Q: The target is a DUF3047 domain-containing protein from unclassified Candidatus Tectomicrobia, possibly a single domain of it: MKVVSENGEAVLRLRSDKAAVSVYREIKLNLAHHPVLTWKWKVTKLPKDGDARVMNLDDQAAGLYVIFPRFPSFVNSQLIGYIWDSNVPEGTVIQSKKNPLVHYVVVRSGGGSMSKWITEERNVLEDYRRVFGQDPPDVGGISVMIDTDDTRAEAESYFARIEFSRTGQANLQPPPNRFVKFQQPELVLPK

The starting nanobody, numbered sequentially along its chain, is: QVQLVESGGGLVQVGGSLRLSCVVSGSISIMLFMGWYRQAPGKRREMVADILINGKTDYAGSVKGRFTISRDNAKKTSYLQMNNVKPEDTGVYYCRLINPRDYWGQGTQVTVSS

Computed backbone of the complex, before any changes:
Amino acid sequence: MKVVSENGEAVLRLRSDKAAVSVYREIKLNLAHHPVLTWKWKVTKLPKDGDARVMNLDDQAAGLYVIFPRFPSFVNSQLIGYIWDSNVPEGTVIQSKKNPLVHYVVVRSGGGSMSKWITEERNVLEDYRRVFGQDPPDVGGISVMIDTDDTRAEAESYFARIEFSRTGQANLQPPPNRFVKFQQPELVLPK
Amino acid sequence: QVQLVESGGGLVQVGGSLRLSCVVSGSISIMLFMGWYRQAPGKRREMVADILINGKTDYAGSVKGRFTISRDNAKKTSYLQMNNVKPEDTGVYYCRLINPRDYWGQGTQVTVSS
């Protein structure tokens, strides 16, 4: 994976061949104040048979994970994965069979919008409430991932402008907009 | 392709010490959560120790004060230092990783003899 320049903008390029590659940023973010996550992504190669519904096909060209770590971490942690899946219909919300801590939200599916930058916007507070039926704790981290380890395929995707912001509703003196820039792996990840 | 390989198991006397290692191999760059589990013959696999990417730790009550989990992110390695071991610590010890994918190692045997 690599930070590259595209049209004067720094973007993160992810490539995978029969592997799983991810980048992580530790944050502490109150979703009551900054509930809106925006990002843009581009998928240039899908893992053809990827399907988040199926244990041995659970691969994605692109996934953006919002992470809520809690001890015991393998039981109580929660992850919301915003994914571009190869085959699962957009709008599907499912718990991963491969890792039960992960709940997927299928934001994009298939090849219809490939090779184009797509801007996404999600209200993570609302998504968390819908998925878990309760108010969220603070976000503890974000991660982007490309995964071809199950289907043994190749995939390629790009991410840029991963940012949390507030809605501004009901604030008398709103705090400044908060942005989380996702930078090269050297920020969070040893090689 | 991603593999977790435990090492450092073996025979240890009661009250002794042993250090287990778990090396993550393959094309993986992040270890969000790492943990150690154990299974004695005829028993369920149980959590022993837990460590987050930021270094925060948690332990099963039966090992608190005796065992220490640590991680070296540069070496893609988790360690379990086992001190003052007891007969009930006997079992197969498994490394676990989430990145977000969930991975298990093949296990390493620890036998505590009197």

A: All structures and binding effects discussed here are predicted by computation, not measured in a laboratory.

Q: What does I98L, in the nanobody's CDR3, do?

A: It is predicted to weaken binding. Leucine rests against target F74 just as isoleucine does, and binder R101 even gains a salt bridge to target D149, so the contacts don't explain the loss.

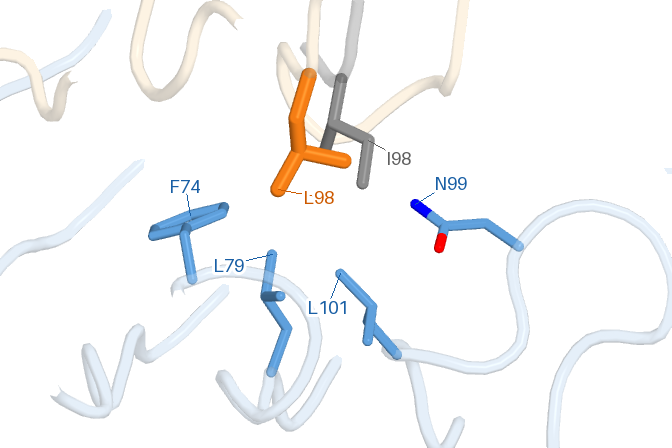
I98L near target F74, L79, N99 and L101, with the old side chain gray, the new one orange and target residues blue. The close-ups each come from a single predicted structure, whose polar contacts are dashed; some don't hold up in repeat predictions, and the text doesn't count them.

Q: And I98S at the same position?

A: This mutant scores far below the starting design, and its placement on the target is uncertain. Small, polar serine probably cannot replace isoleucine's hydrophobic contact with target F74.

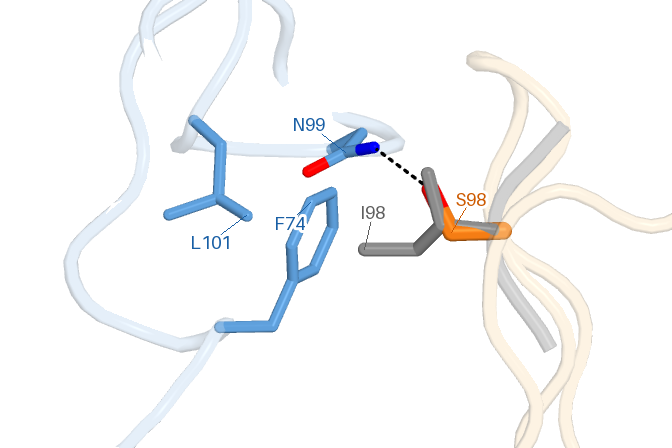
I98S with target F74, N99 and L101.

Q: What about R96P together with I98M, both in CDR3?

A: The pair is predicted to strengthen binding and becomes the current lead. Proline keeps arginine's contact with target F74, while the long, flexible methionine reaches beyond F74 to target L79 and L101. Binder M47 also meets target P72, and binder R101 pairs with target D149. Fuller hydrophobic contact may be the reason, but neither replacement can be credited alone.

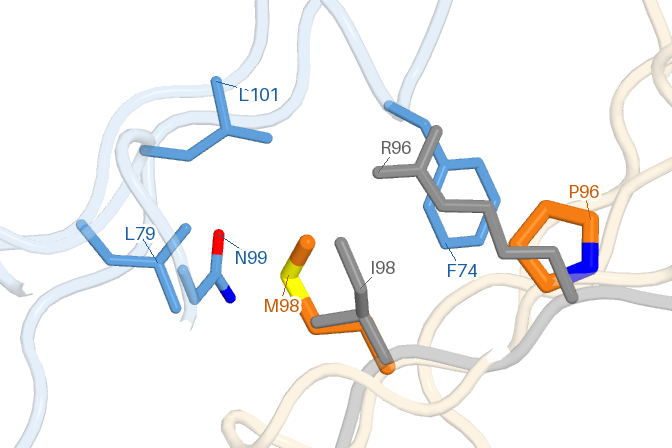
R96P and I98M with target F74, L79, N99 and L101.

Q: How do I28Y and S29F fare together in CDR1?

A: They are expected to hurt considerably compared with the current lead. Tyrosine lies against target V21, where isoleucine only grazed target A20. Phenylalanine, however, gives up serine's hydrogen bond to the backbone of target S22 and makes little contact in return. That lost bond is a plausible cause, though the two effects cannot be separated.

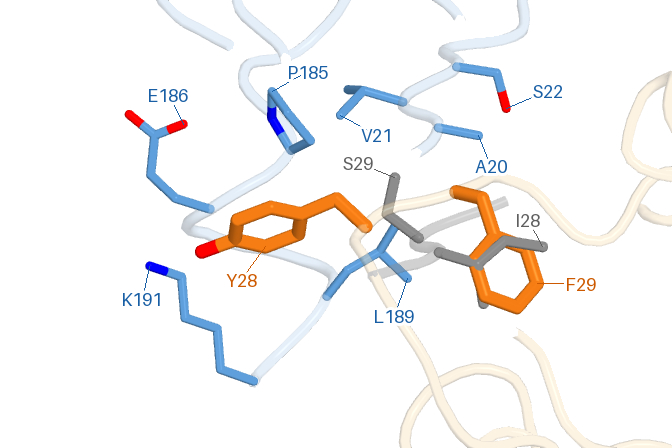
I28Y and S29F near target A20, V21 and S22.

Q: What happens with S27R, also in CDR1?

A: It scores below the current lead. Serine only skims target A19 and A20, whereas arginine leans on A19 and hydrogen-bonds to the backbone of target D17. Meanwhile binder R101 loses its salt bridge to target D149, which may outweigh those gains.

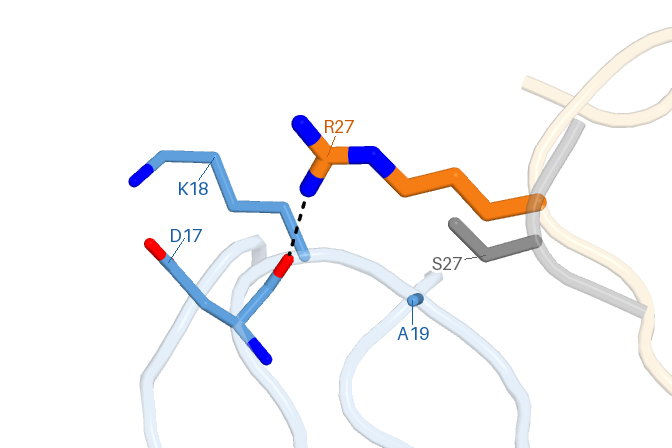
S27R with target D17, K18 and A19.

Q: And N54Y in CDR2?

A: Predicted binding is essentially unchanged, so the current lead stays. Tyrosine loses asparagine's hydrogen bond to target E26 but lies against both E26 and target Y24. Binder S27 and S29 also gain backbone hydrogen bonds with target A20. The gains and the loss appear to cancel.

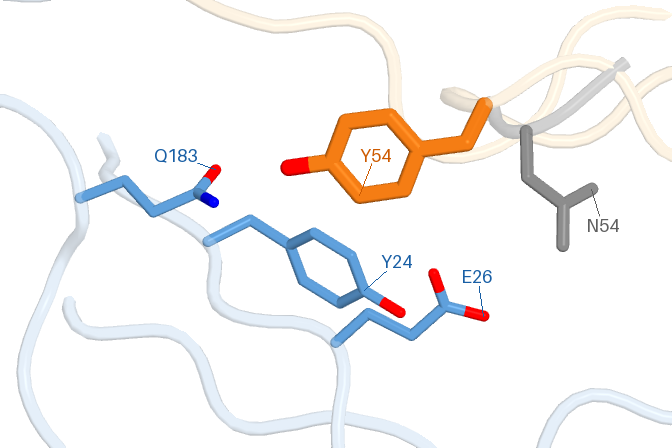
N54Y with target Y24, E26 and Q183.

Q: What does Y103V do, at the end of CDR3?

A: It is computed to be strongly unfavorable, and leaves no reliable binding arrangement. Tyrosine only brushes target A20, so direct contacts don't account for this. Its ring may instead support the shape of the nanobody's loop.

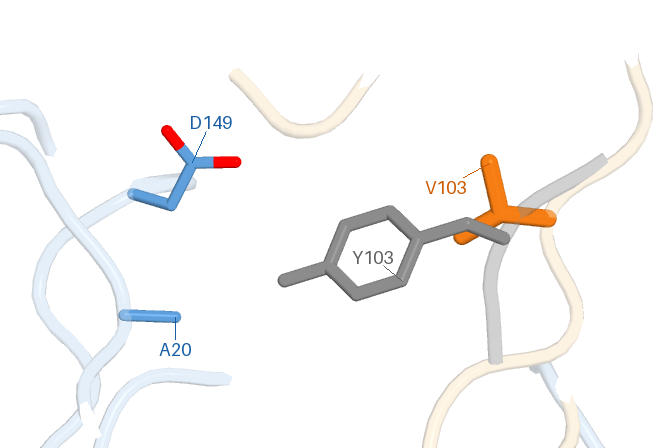
Y103V with target A20 and D149.

Q: How about I30E in CDR1?

A: That replacement is expected to hurt. Isoleucine sits against target V23 and Y24. Glutamate touches target S22 and V23 and hydrogen-bonds to the Y24 backbone, while binder L52 loses contact with target F71. One new hydrogen bond probably cannot repay the cost of putting a charge against this partly hydrophobic strand.

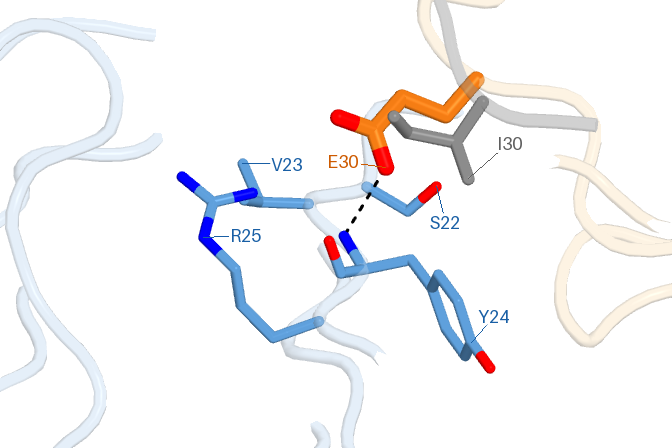
I30E with target S22, V23, Y24 and R25.

Q: What if L52R is combined with N54Y in CDR2?

A: The mutant scores far below the current lead. Arginine trades leucine's contact with target F71 for a salt bridge to target E26, and tyrosine touches E26 without asparagine's hydrogen bond. In CDR3, binder P100 loses its backbone hydrogen bond to target N99, and binder R101 its salt bridge to target D149. Since N54Y alone is neutral, the likely cause is L52R, by itself or in this pairing.

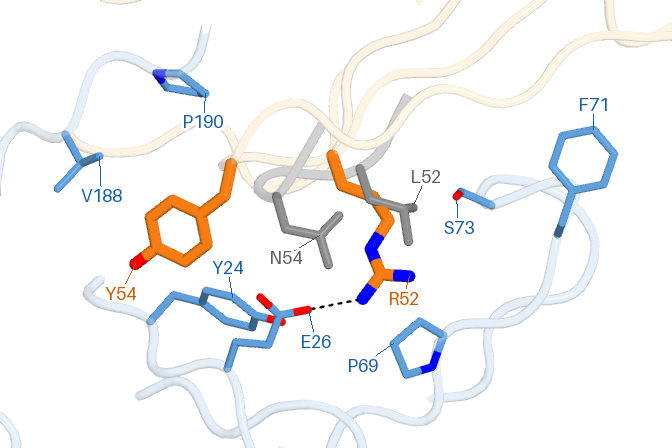
L52R and N54Y near target Y24, E26 and F71.

Q: What is the effect of F33L in CDR1?

A: It is predicted to weaken binding sharply. Phenylalanine nestles among target P69, S73, F74 and S77, whereas leucine reaches only F74 and V75. The nanobody shifts, and its Y37, M47 and D50 lose contacts with target F74, P72 and F71, respectively. The broad aromatic ring seems to seat the binder on this loop.

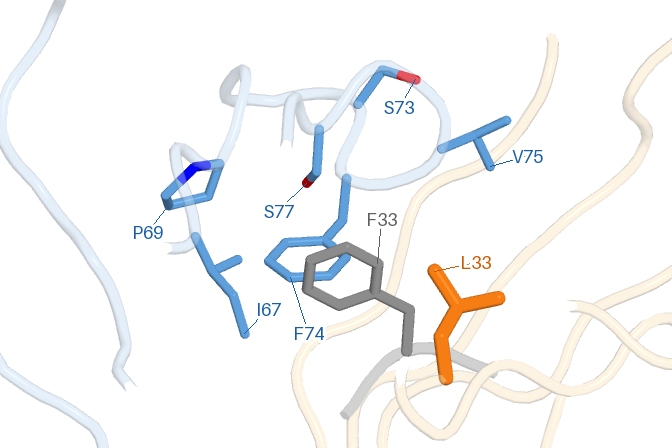
F33L with target P69, S73, F74, V75 and S77.

Q: And the nanobody's D58G, in CDR2?

A: This one is computed to be favorable and becomes the current lead. Aspartate presses against target F71, which glycine hardly reaches. Binder M47 now contacts that ring, binder L52 leaves it, and binder D50 gains a hydrogen bond to target S73. Removing a carboxylate from beside a hydrophobic ring may let the neighbors fit better.

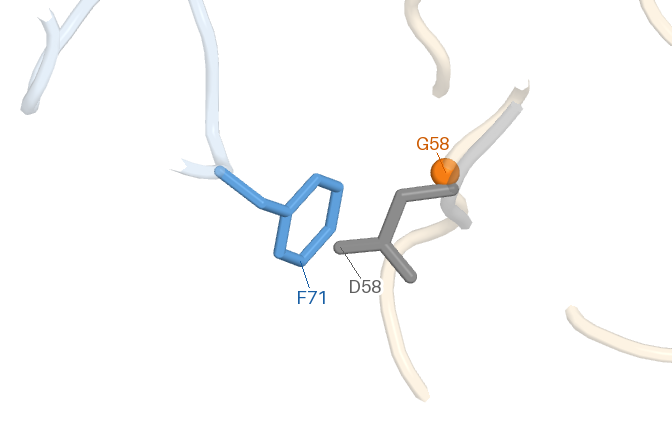
D58G with target F71.

Q: What does D102L do in CDR3?

A: It scores above the current lead and takes its place. Aspartate touches only target N99. Leucine keeps that contact and adds target F74, which binder D50 now meets as well. A nonpolar side chain probably suits the surroundings of this ring better than a charged one.

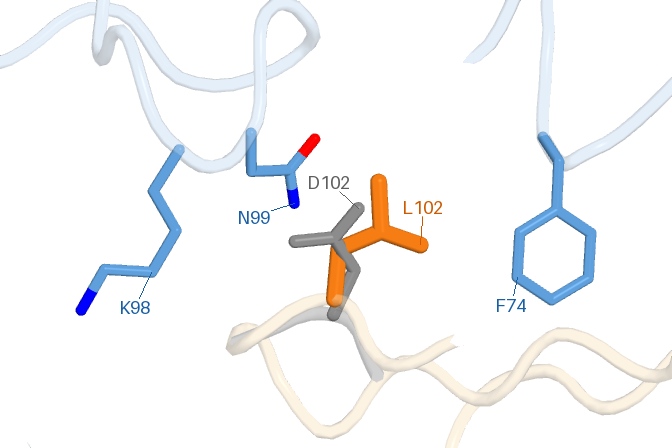
D102L with target F74, K98 and N99.

Q: What about the nanobody's N99K, in the same loop?

A: It is expected to hurt badly. The backbone of binder N99 hydrogen-bonds to target S22. With lysine that bond disappears, replaced by contact with target A20 and a hydrogen bond to its backbone. The longer side chain may pull CDR3 away from its preferred position.

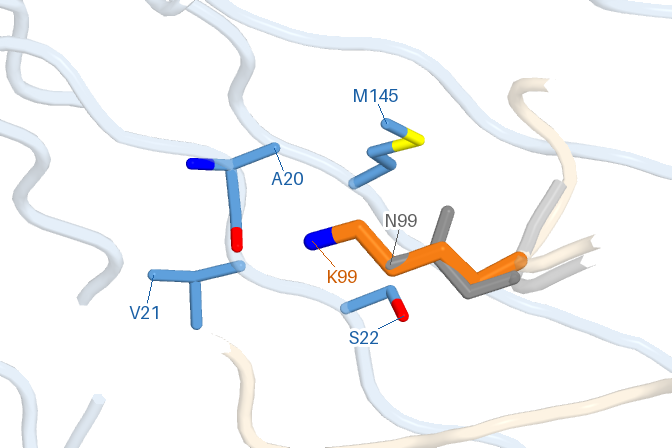
N99K with target A20, V21, S22 and M145.

Q: How does G35N fare, at the end of CDR1?

A: The replacement is computed to be highly unfavorable. Glycine is only just within reach of target F74, while asparagine presses against it. Binder D50 loses contact with F74, and binder R101 fits less closely against target D149. Glycine probably leaves room that the ring needs.

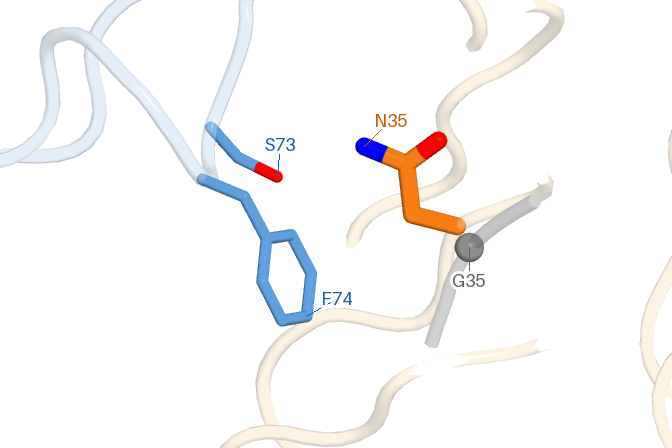
G35N with target S73 and F74.

Q: And Y59R in CDR2?

A: It scores about level with the current lead, which is kept. Tyrosine makes only glancing contact with target F71 and arginine has no lasting target contact, so this side chain seems to contribute little.

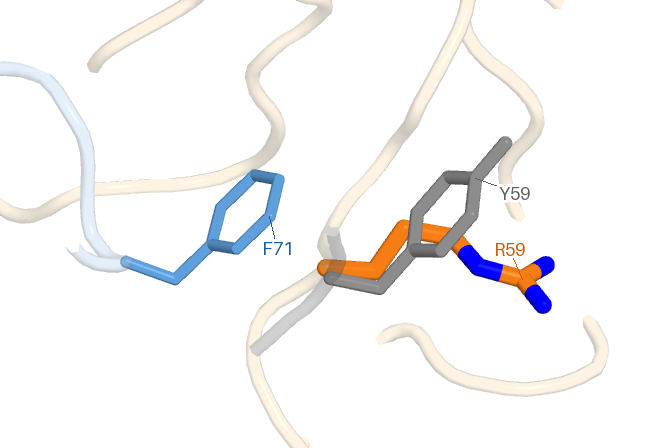
Y59R with target F71.

Q: Which design comes out best overall?

A: The one carrying R96P, I98M, D58G and D102L. It scores far above the starting design, and its interface is predicted with confidence: QVQLVESGGGLVQVGGSLRLSCVVSGSISIMLFMGWYRQAPGKRREMVADILINGKTGYAGSVKGRFTISRDNAKKTSYLQMNNVKPEDTGVYYCPLMNPRLYWGQGTQVTVSS

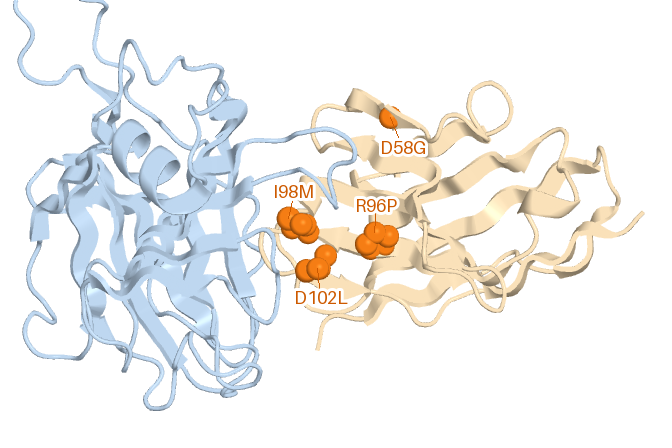
The final complex, with the target pale blue, the binder pale orange and side chains that differ from the start as orange spheres.

Q: What does this target want from a binder?

A: The predictions favor a largely hydrophobic cradle for the target loop bearing F71 and F74. Binder F33, Y37, P96, M98 and L102 surround F74, with G35 apparently leaving it room. Position 33 favors an aromatic ring, position 98 methionine when paired with P96, and position 102 leucine over aspartate. Binder M47 covers target F71, glycine beats aspartate at nearby binder position 58, and binder D50 hydrogen-bonds to target S73.

Along the target's strand, the modelled interface relies on hydrogen bonds from binder S29 and N99 to target S22, with nonpolar binder I30, L32 and I53 covering target V23 and Y24. Binder P100 fits against target Y65, L79 and M145, and positively charged binder R101 pairs with target D59, D147, D149 and D150.

Binder positions 54 and 59 tolerate the replacements tried. The predictions argue against arginine at 27 or 52, paired aromatics at 28 and 29, glutamate at 30, leucine or serine at 98, lysine at 99, and trading away F33, G35 or Y103. A new salt bridge or hydrogen bond is not expected to help if it costs the contacts that seat the nanobody.